Nanobody variants against restriction endonuclease subunit S

Target, restriction endonuclease subunit S from Lactobacillales: MLYNNIIGTSDTQTEILNSIADIVMGQSPKSDTYNTSALGLPLLNGAADFRGTIAPTKWTSDSKKIVNSGSYIFGVRATIGLTTKVFDTYAIGRGTGSATAIRPYFDEFLYFVLEDLFDFYSKSASGTVYVNLSKKDFESYKFKLPDRDQIKKYHYAAKPIMELVHSKNDEITSLQTLRDILLPKLMSGEFSVSSYTTK

Starting nanobody, numbered sequentially along the chain: EVQLLESGGGEVQPGGSLRLSCAASGFTFSDYDTHWYRQAPGKQREWVSTIDIDGAKYYASSVKGRFTISRDNAKNTLYLQMSSLRAEDTAVYYCAKESDDDDDDDPIDYWGQGTLVTVKP

Predicted complex (target, then binder):
């Protein structure tokens, strides 16, 4: 709604995605650099590692491509999209791409340009073909760019909404972590309350 | 090192069936999308089928409904069950491992040696 209103109400120019974002396509490290002991950077090898929440199962000591906090990641092979903002540093492997806004105030607008891109390619691929988006599919993607004042208005309107979404995802992760800490202590008898020992 | 070894090809009558296998080694098989391609005499290699890491299956329109891709991650083996075979299915069939690098123009890192399927006229 907000994105469509900005596009429909301003004098817009057709631009390519590369004009507002830096696109990085993933590259998987060699398998002998992987571990499950959280050494090095957490590795995202495609959409399966961030379907719903960012949940890497592997880490690498030799990252090839990385994404930093404030950027978006997404799937580019088979499952395309699932555009997700990251708030840590990750290694990104095959099947994962990233986009970073290169102009001030563009972060929130970039999210919806990416979602339009994935909708476009999903519809174009309807009818069964294995989808494998290239760097060129992103960099040359054309969209309508509103004027600078509209982008800034969108930024201030959208940023608190997107921050709220992030906060809810952190809350879910924290509760899952607490459950995982407390359950082993309960099962082992390690968790005790004062009523067992003092009264 | 990556190795992909196809087997199960042979001669078959029209309407017949074959099951192709691809034994994989040198990489973590379950972490990759894996593919079947084929190359008929005098033609370019063409995509046939893919199974992704989530187990979703994809088929070229020319084989959909007749071919079934599957894999066994415990055995590191990719399969292609081919049914209702036609003369047009005569080709060398290759299994393929997707590239580790999405920047590469070639989406495939490694190819097998191929297994010949001949459907007699």

All structures and binding outcomes described here were computed, not measured.

(1) D52Y replaced a CDR2 aspartate that lay against target A78. With it installed, the nanobody was predicted to be a far poorer binder than the starting design, which remained the template. No reliable complex was obtained, but the aromatic ring may have been too bulky for this site.

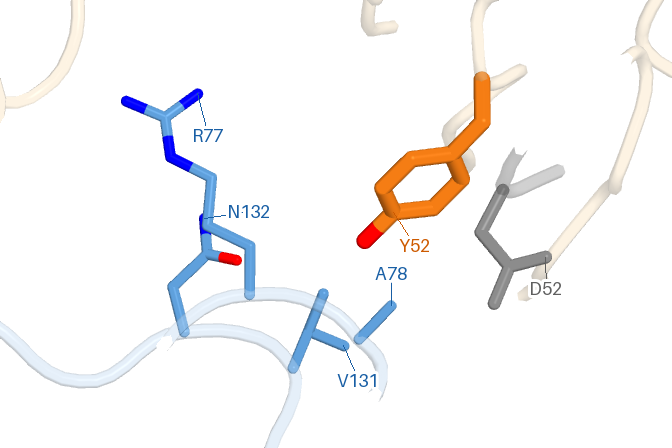
Binder D52Y near target R77, A78 and N132, with the old side chain gray, the new one orange and target residues blue. Dashes in these pictures mark polar contacts in a single prediction; some don't hold up in repeat predictions, and the text doesn't count them.

(2) D103W replaced a CDR3 aspartate that formed a salt bridge with target K65. The variant's predicted affinity fell sharply, and its placement was uncertain. Either the lost charge or the large indole could have been responsible.

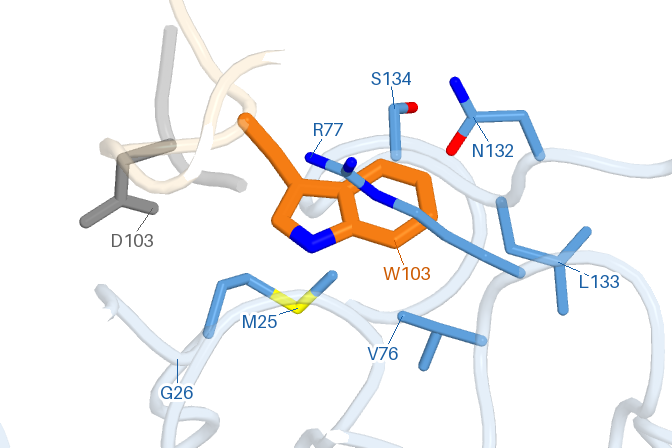
Binder D103W, overlaid on the template's pose, near target M25, R77 and N132.

(3) I53E/D102T altered I53 in CDR2, which grazed target N45 and A48, and D102 in CDR3. The aspartate had touched target M25 and R94, paired with R77 and hydrogen-bonded to the backbone of G26 and G95. The replacements raised predicted affinity, and this variant became the template. E53 formed a salt bridge with target R94, while T102 fitted against target M25, G26 and G95 and bonded to the backbone of G26, G93 and G95. Binder S61 gained hydrogen bonds to target G127, and D103 lost its bridge to target K65. A small hydroxyl side chain plausibly suited this glycine-rich surface, although neither replacement was tested alone.

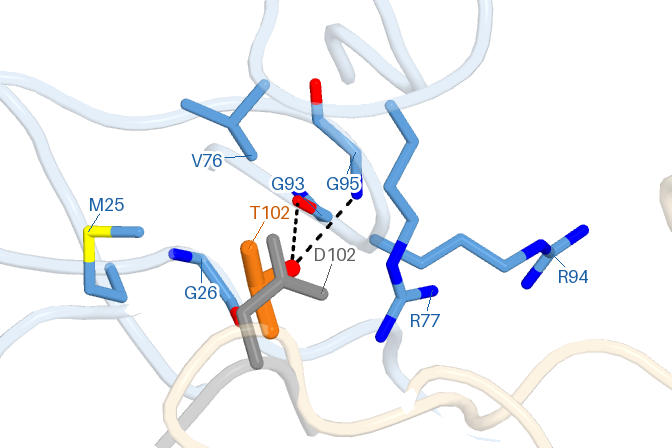
Binder D102T among target M25, G26, G93 and G95.

(4) D52Y was tried on the new template, where D52 had no persistent target contact. The variant showed greatly reduced binding in the prediction and could not be placed reliably. With no steady contact to lose, the cost probably came from added bulk or lost charge.

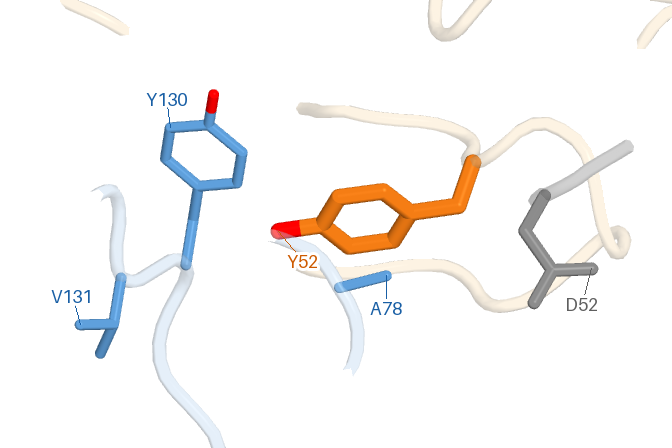
Binder D52Y near target A78, Y130 and V131.

(5) Y32L/D100P changed two neighbors of target R94: Y32 rested against it, and D100 formed a salt bridge with it while bonding backbone to backbone with target S28. The pair produced much weaker predicted binding, without a dependable structure. Proline lacks both the charge and the backbone NH of aspartate, but losing the aromatic ring may also have mattered.

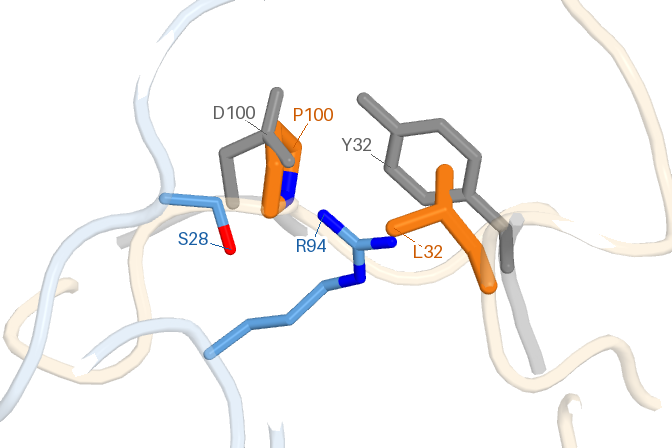
Binder Y32L/D100P, overlaid on the template's pose, with target S28 and R94.

(6) D104P/D106Y replaced two CDR3 aspartates that only brushed target N132. With both installed, the nanobody was predicted to be markedly inferior, and its position was unresolved. Such marginal contacts did not explain the loss; altered loop shape or charge might have.

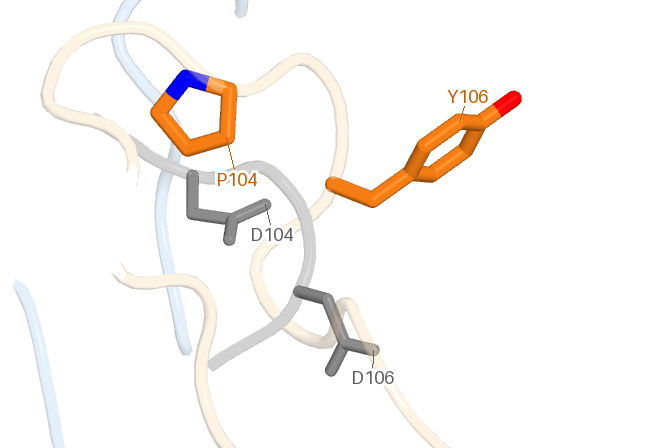
Binder D104P/D106Y, with no target residue close enough to be drawn.

(7) E98D shortened a CDR3 side chain that formed salt bridges with target R77 and R94. Computed affinity decreased steeply, and no trustworthy complex emerged. Because the charge was preserved, the reach of glutamate's extra methylene was probably important.

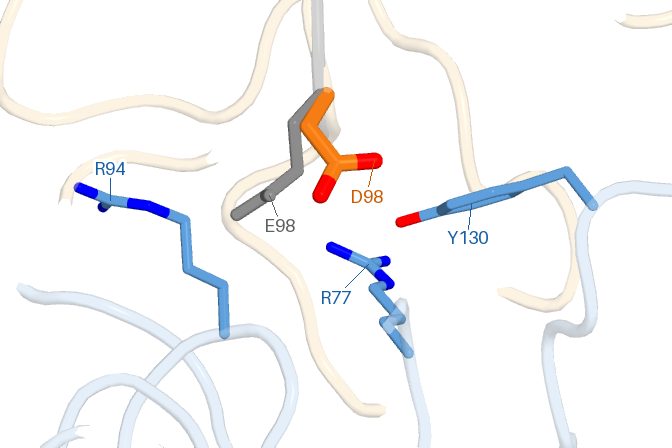
Binder E98D, overlaid on the template's pose, near target R77, R94 and Y130.

(8) D31Y/T102M replaced D31, which paired with target K58 and bonded through its backbone to target R94, and T102, which nestled against target M25, G26 and G95. The replacements severely compromised predicted affinity and left the new contacts undefined. Likely causes were the lost charge pair, the exchange of a small hydroxyl for a long nonpolar chain, or both.

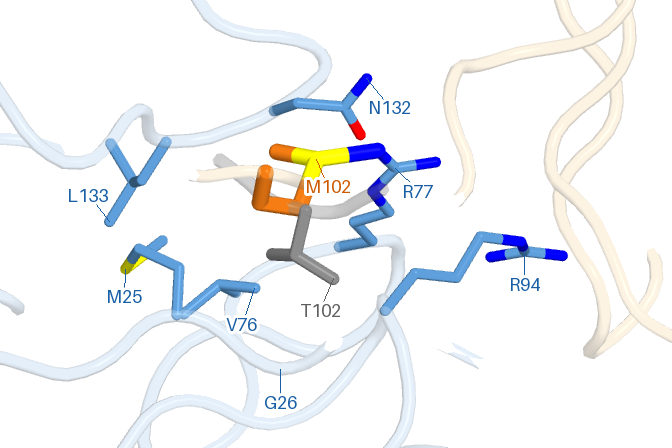
Binder T102M near target M25, G26, R77 and R94.

(9) S99T/D100S altered S99, whose backbone bonded to target R77, and D100, the partner of target S28 and R94. The variant showed much poorer modelled binding and no well-defined pose. Serine could in principle keep the backbone bond but not the salt bridge, which pointed to charge at position 100 without excluding an effect of T99.

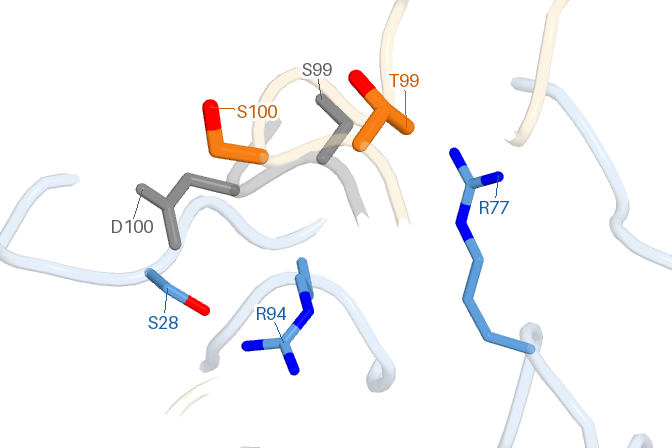
Binder S99T/D100S with target S28, R77 and R94.

(10) T102P replaced the threonine that hydrogen-bonded to target G26, G93 and G95. The result was far weaker predicted binding, with no reliable placement. Proline offers neither a hydroxyl nor a backbone NH, so it probably could not sustain that network.

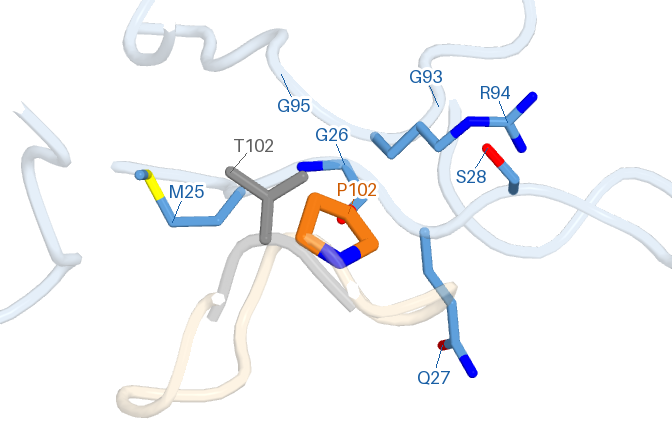
Binder T102P, overlaid on the template's pose, near target G26, G93 and G95.

(11) T50V/D104A changed T50, a CDR2 residue lying against target Y130, and D104, which skimmed target N132. With these installed, the nanobody was expected to be a much worse binder, and the complex was uncertain. Valine is close to threonine in size, so the missing hydroxyl was one possible cause. The other was the loss of D104, also replaced in variant 6.

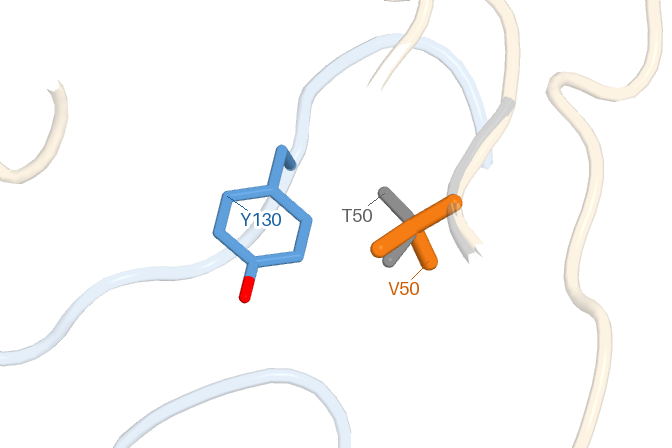
Binder T50V, overlaid on the template's pose, beside target Y130.

(12) P107Q replaced a CDR3 proline in contact with target Y130 and N132. The variant's predicted affinity dropped substantially, and new contacts could not be assigned. A polar amide may have been a poor substitute for nonpolar surface beside the tyrosine ring.

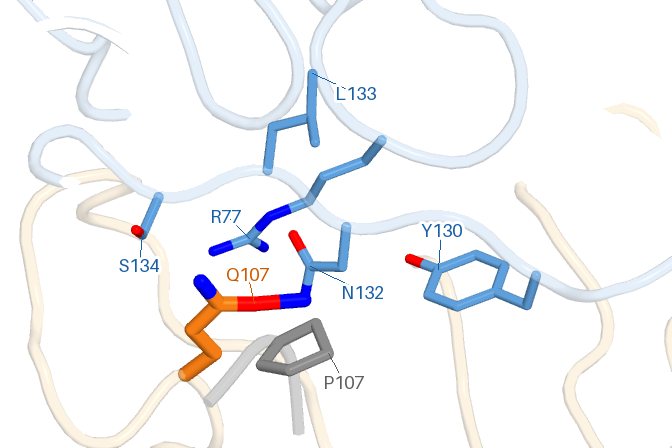
Binder P107Q near target R77, Y130 and N132.

(13) S99Y/D100T again altered the pair that engaged target R77, S28 and R94. The replacements strongly impaired predicted affinity and yielded no credible complex. Like variants 5 and 9, this one lacked the D100 carboxylate, which suggested a shared cause, although crowding by Y99 was also possible.

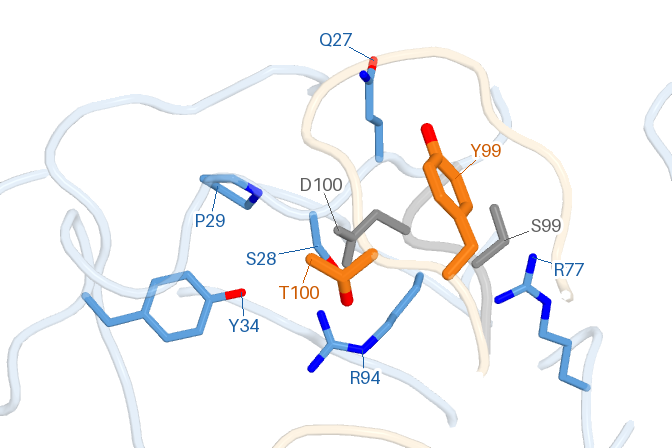
Binder S99Y/D100T, overlaid on the template's pose, near target S28, R77 and R94.

(14) Y58K/S99N replaced Y58 in CDR2, which leaned on target A78, and S99, whose backbone bonded to target R77. The variant showed improved predicted binding and became the template. K58 hydrogen-bonded to the backbone of target A78, N99 kept the bond to target R77, and binder D103 lost contact with target K135. Lysine's flexible reach to a backbone carbonyl may have helped, but its contribution could not be separated from that of N99.

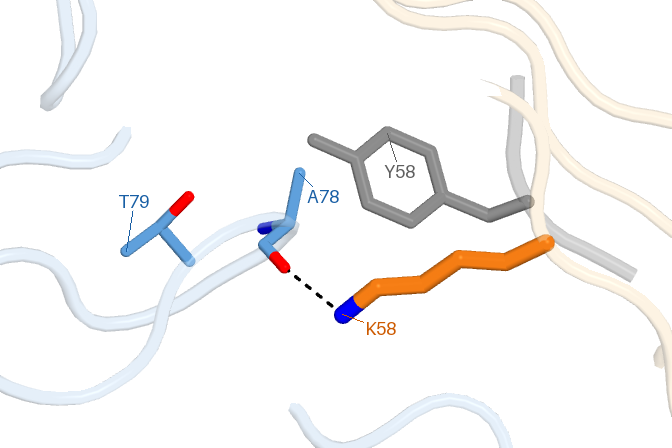
Binder Y58K beside target A78 and T79.

(15) P107L replaced the proline adjoining target Y130 and N132. It produced much tighter predicted binding and was carried into the template. L107 kept both contacts and added one with target R77, while E98 lost its bridge to target R94 and T102 its bond to target G93. Since the similarly sized glutamine had fared badly on the previous template, the gain probably came from nonpolar packing rather than length alone.

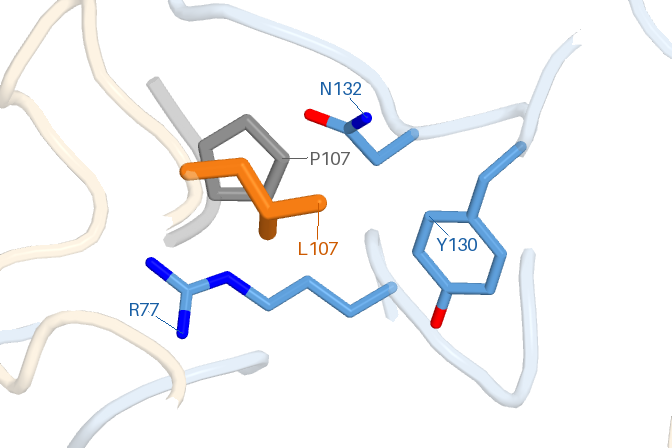
Binder P107L with target R77, Y130 and N132.

(16) D52Y was tested on this template, where D52 again touched target A78. With it installed, the nanobody was predicted to be a far inferior binder. Y52 contacted target R77 and A78 and hydrogen-bonded to N132, but the nanobody shifted. Despite gains elsewhere, D31 lost its bridge to target K58, and H35 parted from target Y130. The ring apparently fitted only by displacing more useful contacts.

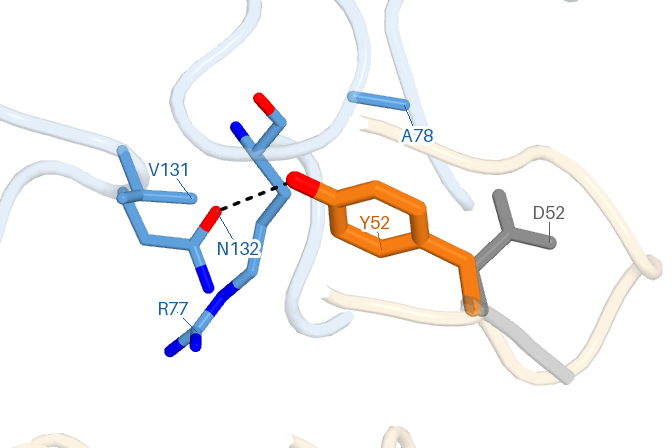
Binder D52Y near target R77, A78 and N132, with the template overlaid on the variant's pose.

(17) T50M/D101Q changed residues that rested on target Y130 and Q27, respectively. Modelled affinity decreased greatly. The nanobody moved, M50 met target A78 instead, and Q101 found no lasting partner. Binder H35 and W47 both left target Y130, and K58 lost its bond to target A78. Disrupted packing around the target tyrosine was a likely cause, though either replacement could have triggered it.

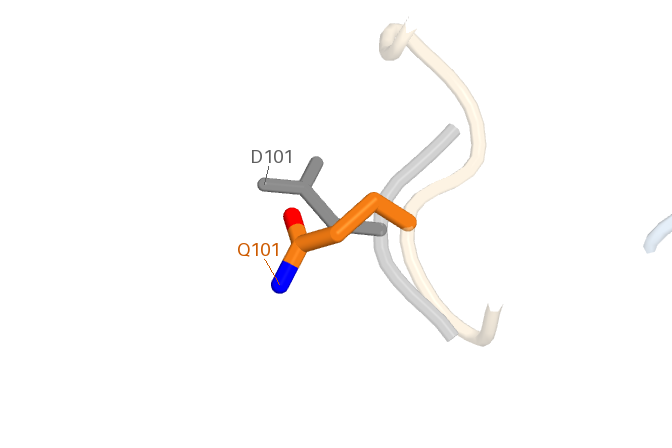
Binder D101Q, with the template overlaid on the variant's pose and no target residue near enough to be drawn.

(18) T28Y/H35M altered two CDR1 residues: T28 scarcely reached target S31, and H35 sat against target Y130. The replacements heavily reduced predicted affinity. Y28 settled against target S31, but M35 made no steady contact, and D100 lost its bridge to target R94. New salt bridges from D54 to target R51 and from E98 to target R94 did not compensate. Losing the histidine contact may have been costly, although that replacement was not isolated.

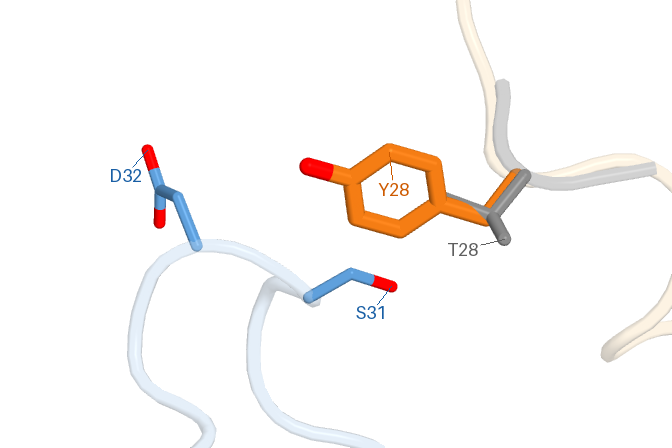
Binder T28Y near target S31 and D32.

Variant 15, carrying I53E/Y58K/S99N/D102T/P107L, was the best design overall. It was predicted to bind far better than the starting nanobody, with a confidently modelled interface.

Final sequence: EVQLLESGGGEVQPGGSLRLSCAASGFTFSDYDTHWYRQAPGKQREWVSTIDEDGAKKYASSVKGRFTISRDNAKNTLYLQMSSLRAEDTAVYYCAKENDDTDDDDLIDYWGQGTLVTVKP

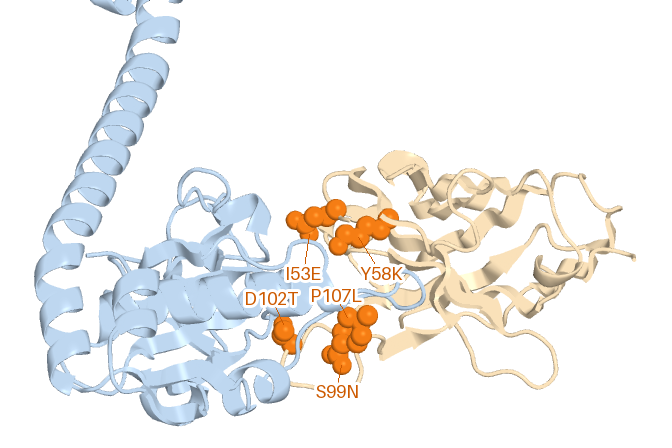
The final complex, with the target pale blue, the binder pale orange and side chains that differ from the start as orange spheres.

The predictions favored a binder that surrounded target Y130 with H35, W47, T50 and a nonpolar residue at position 107. Leucine there, also reaching target R77, gave the only gain traced to a single replacement. They also favored well-placed acids: D31 for target K58, a full-length glutamate at 98 for target R77, and D100 for target R94, against which binder Y32 also lay.

Bonds to the target backbone completed the interface, with T102 engaging target G26 and G95, D100 target S28, K58 target A78, and S61 target G127. A small hydroxyl side chain at 102 and lysine at 58 were favored in combination with E53 and N99, respectively.

The predictions disfavored tyrosine at binder position 52 on all three templates, as well as aspartate at 98, proline at 102, tryptophan at 103 and glutamine at 107. Replacing binder D31, Y32, H35, T50, D100 or D104 also fared poorly, though these were only tested in pairs. Added contacts did not improve predicted binding when the packing around target Y130 was partly dismantled by the loss of binder H35 from that site.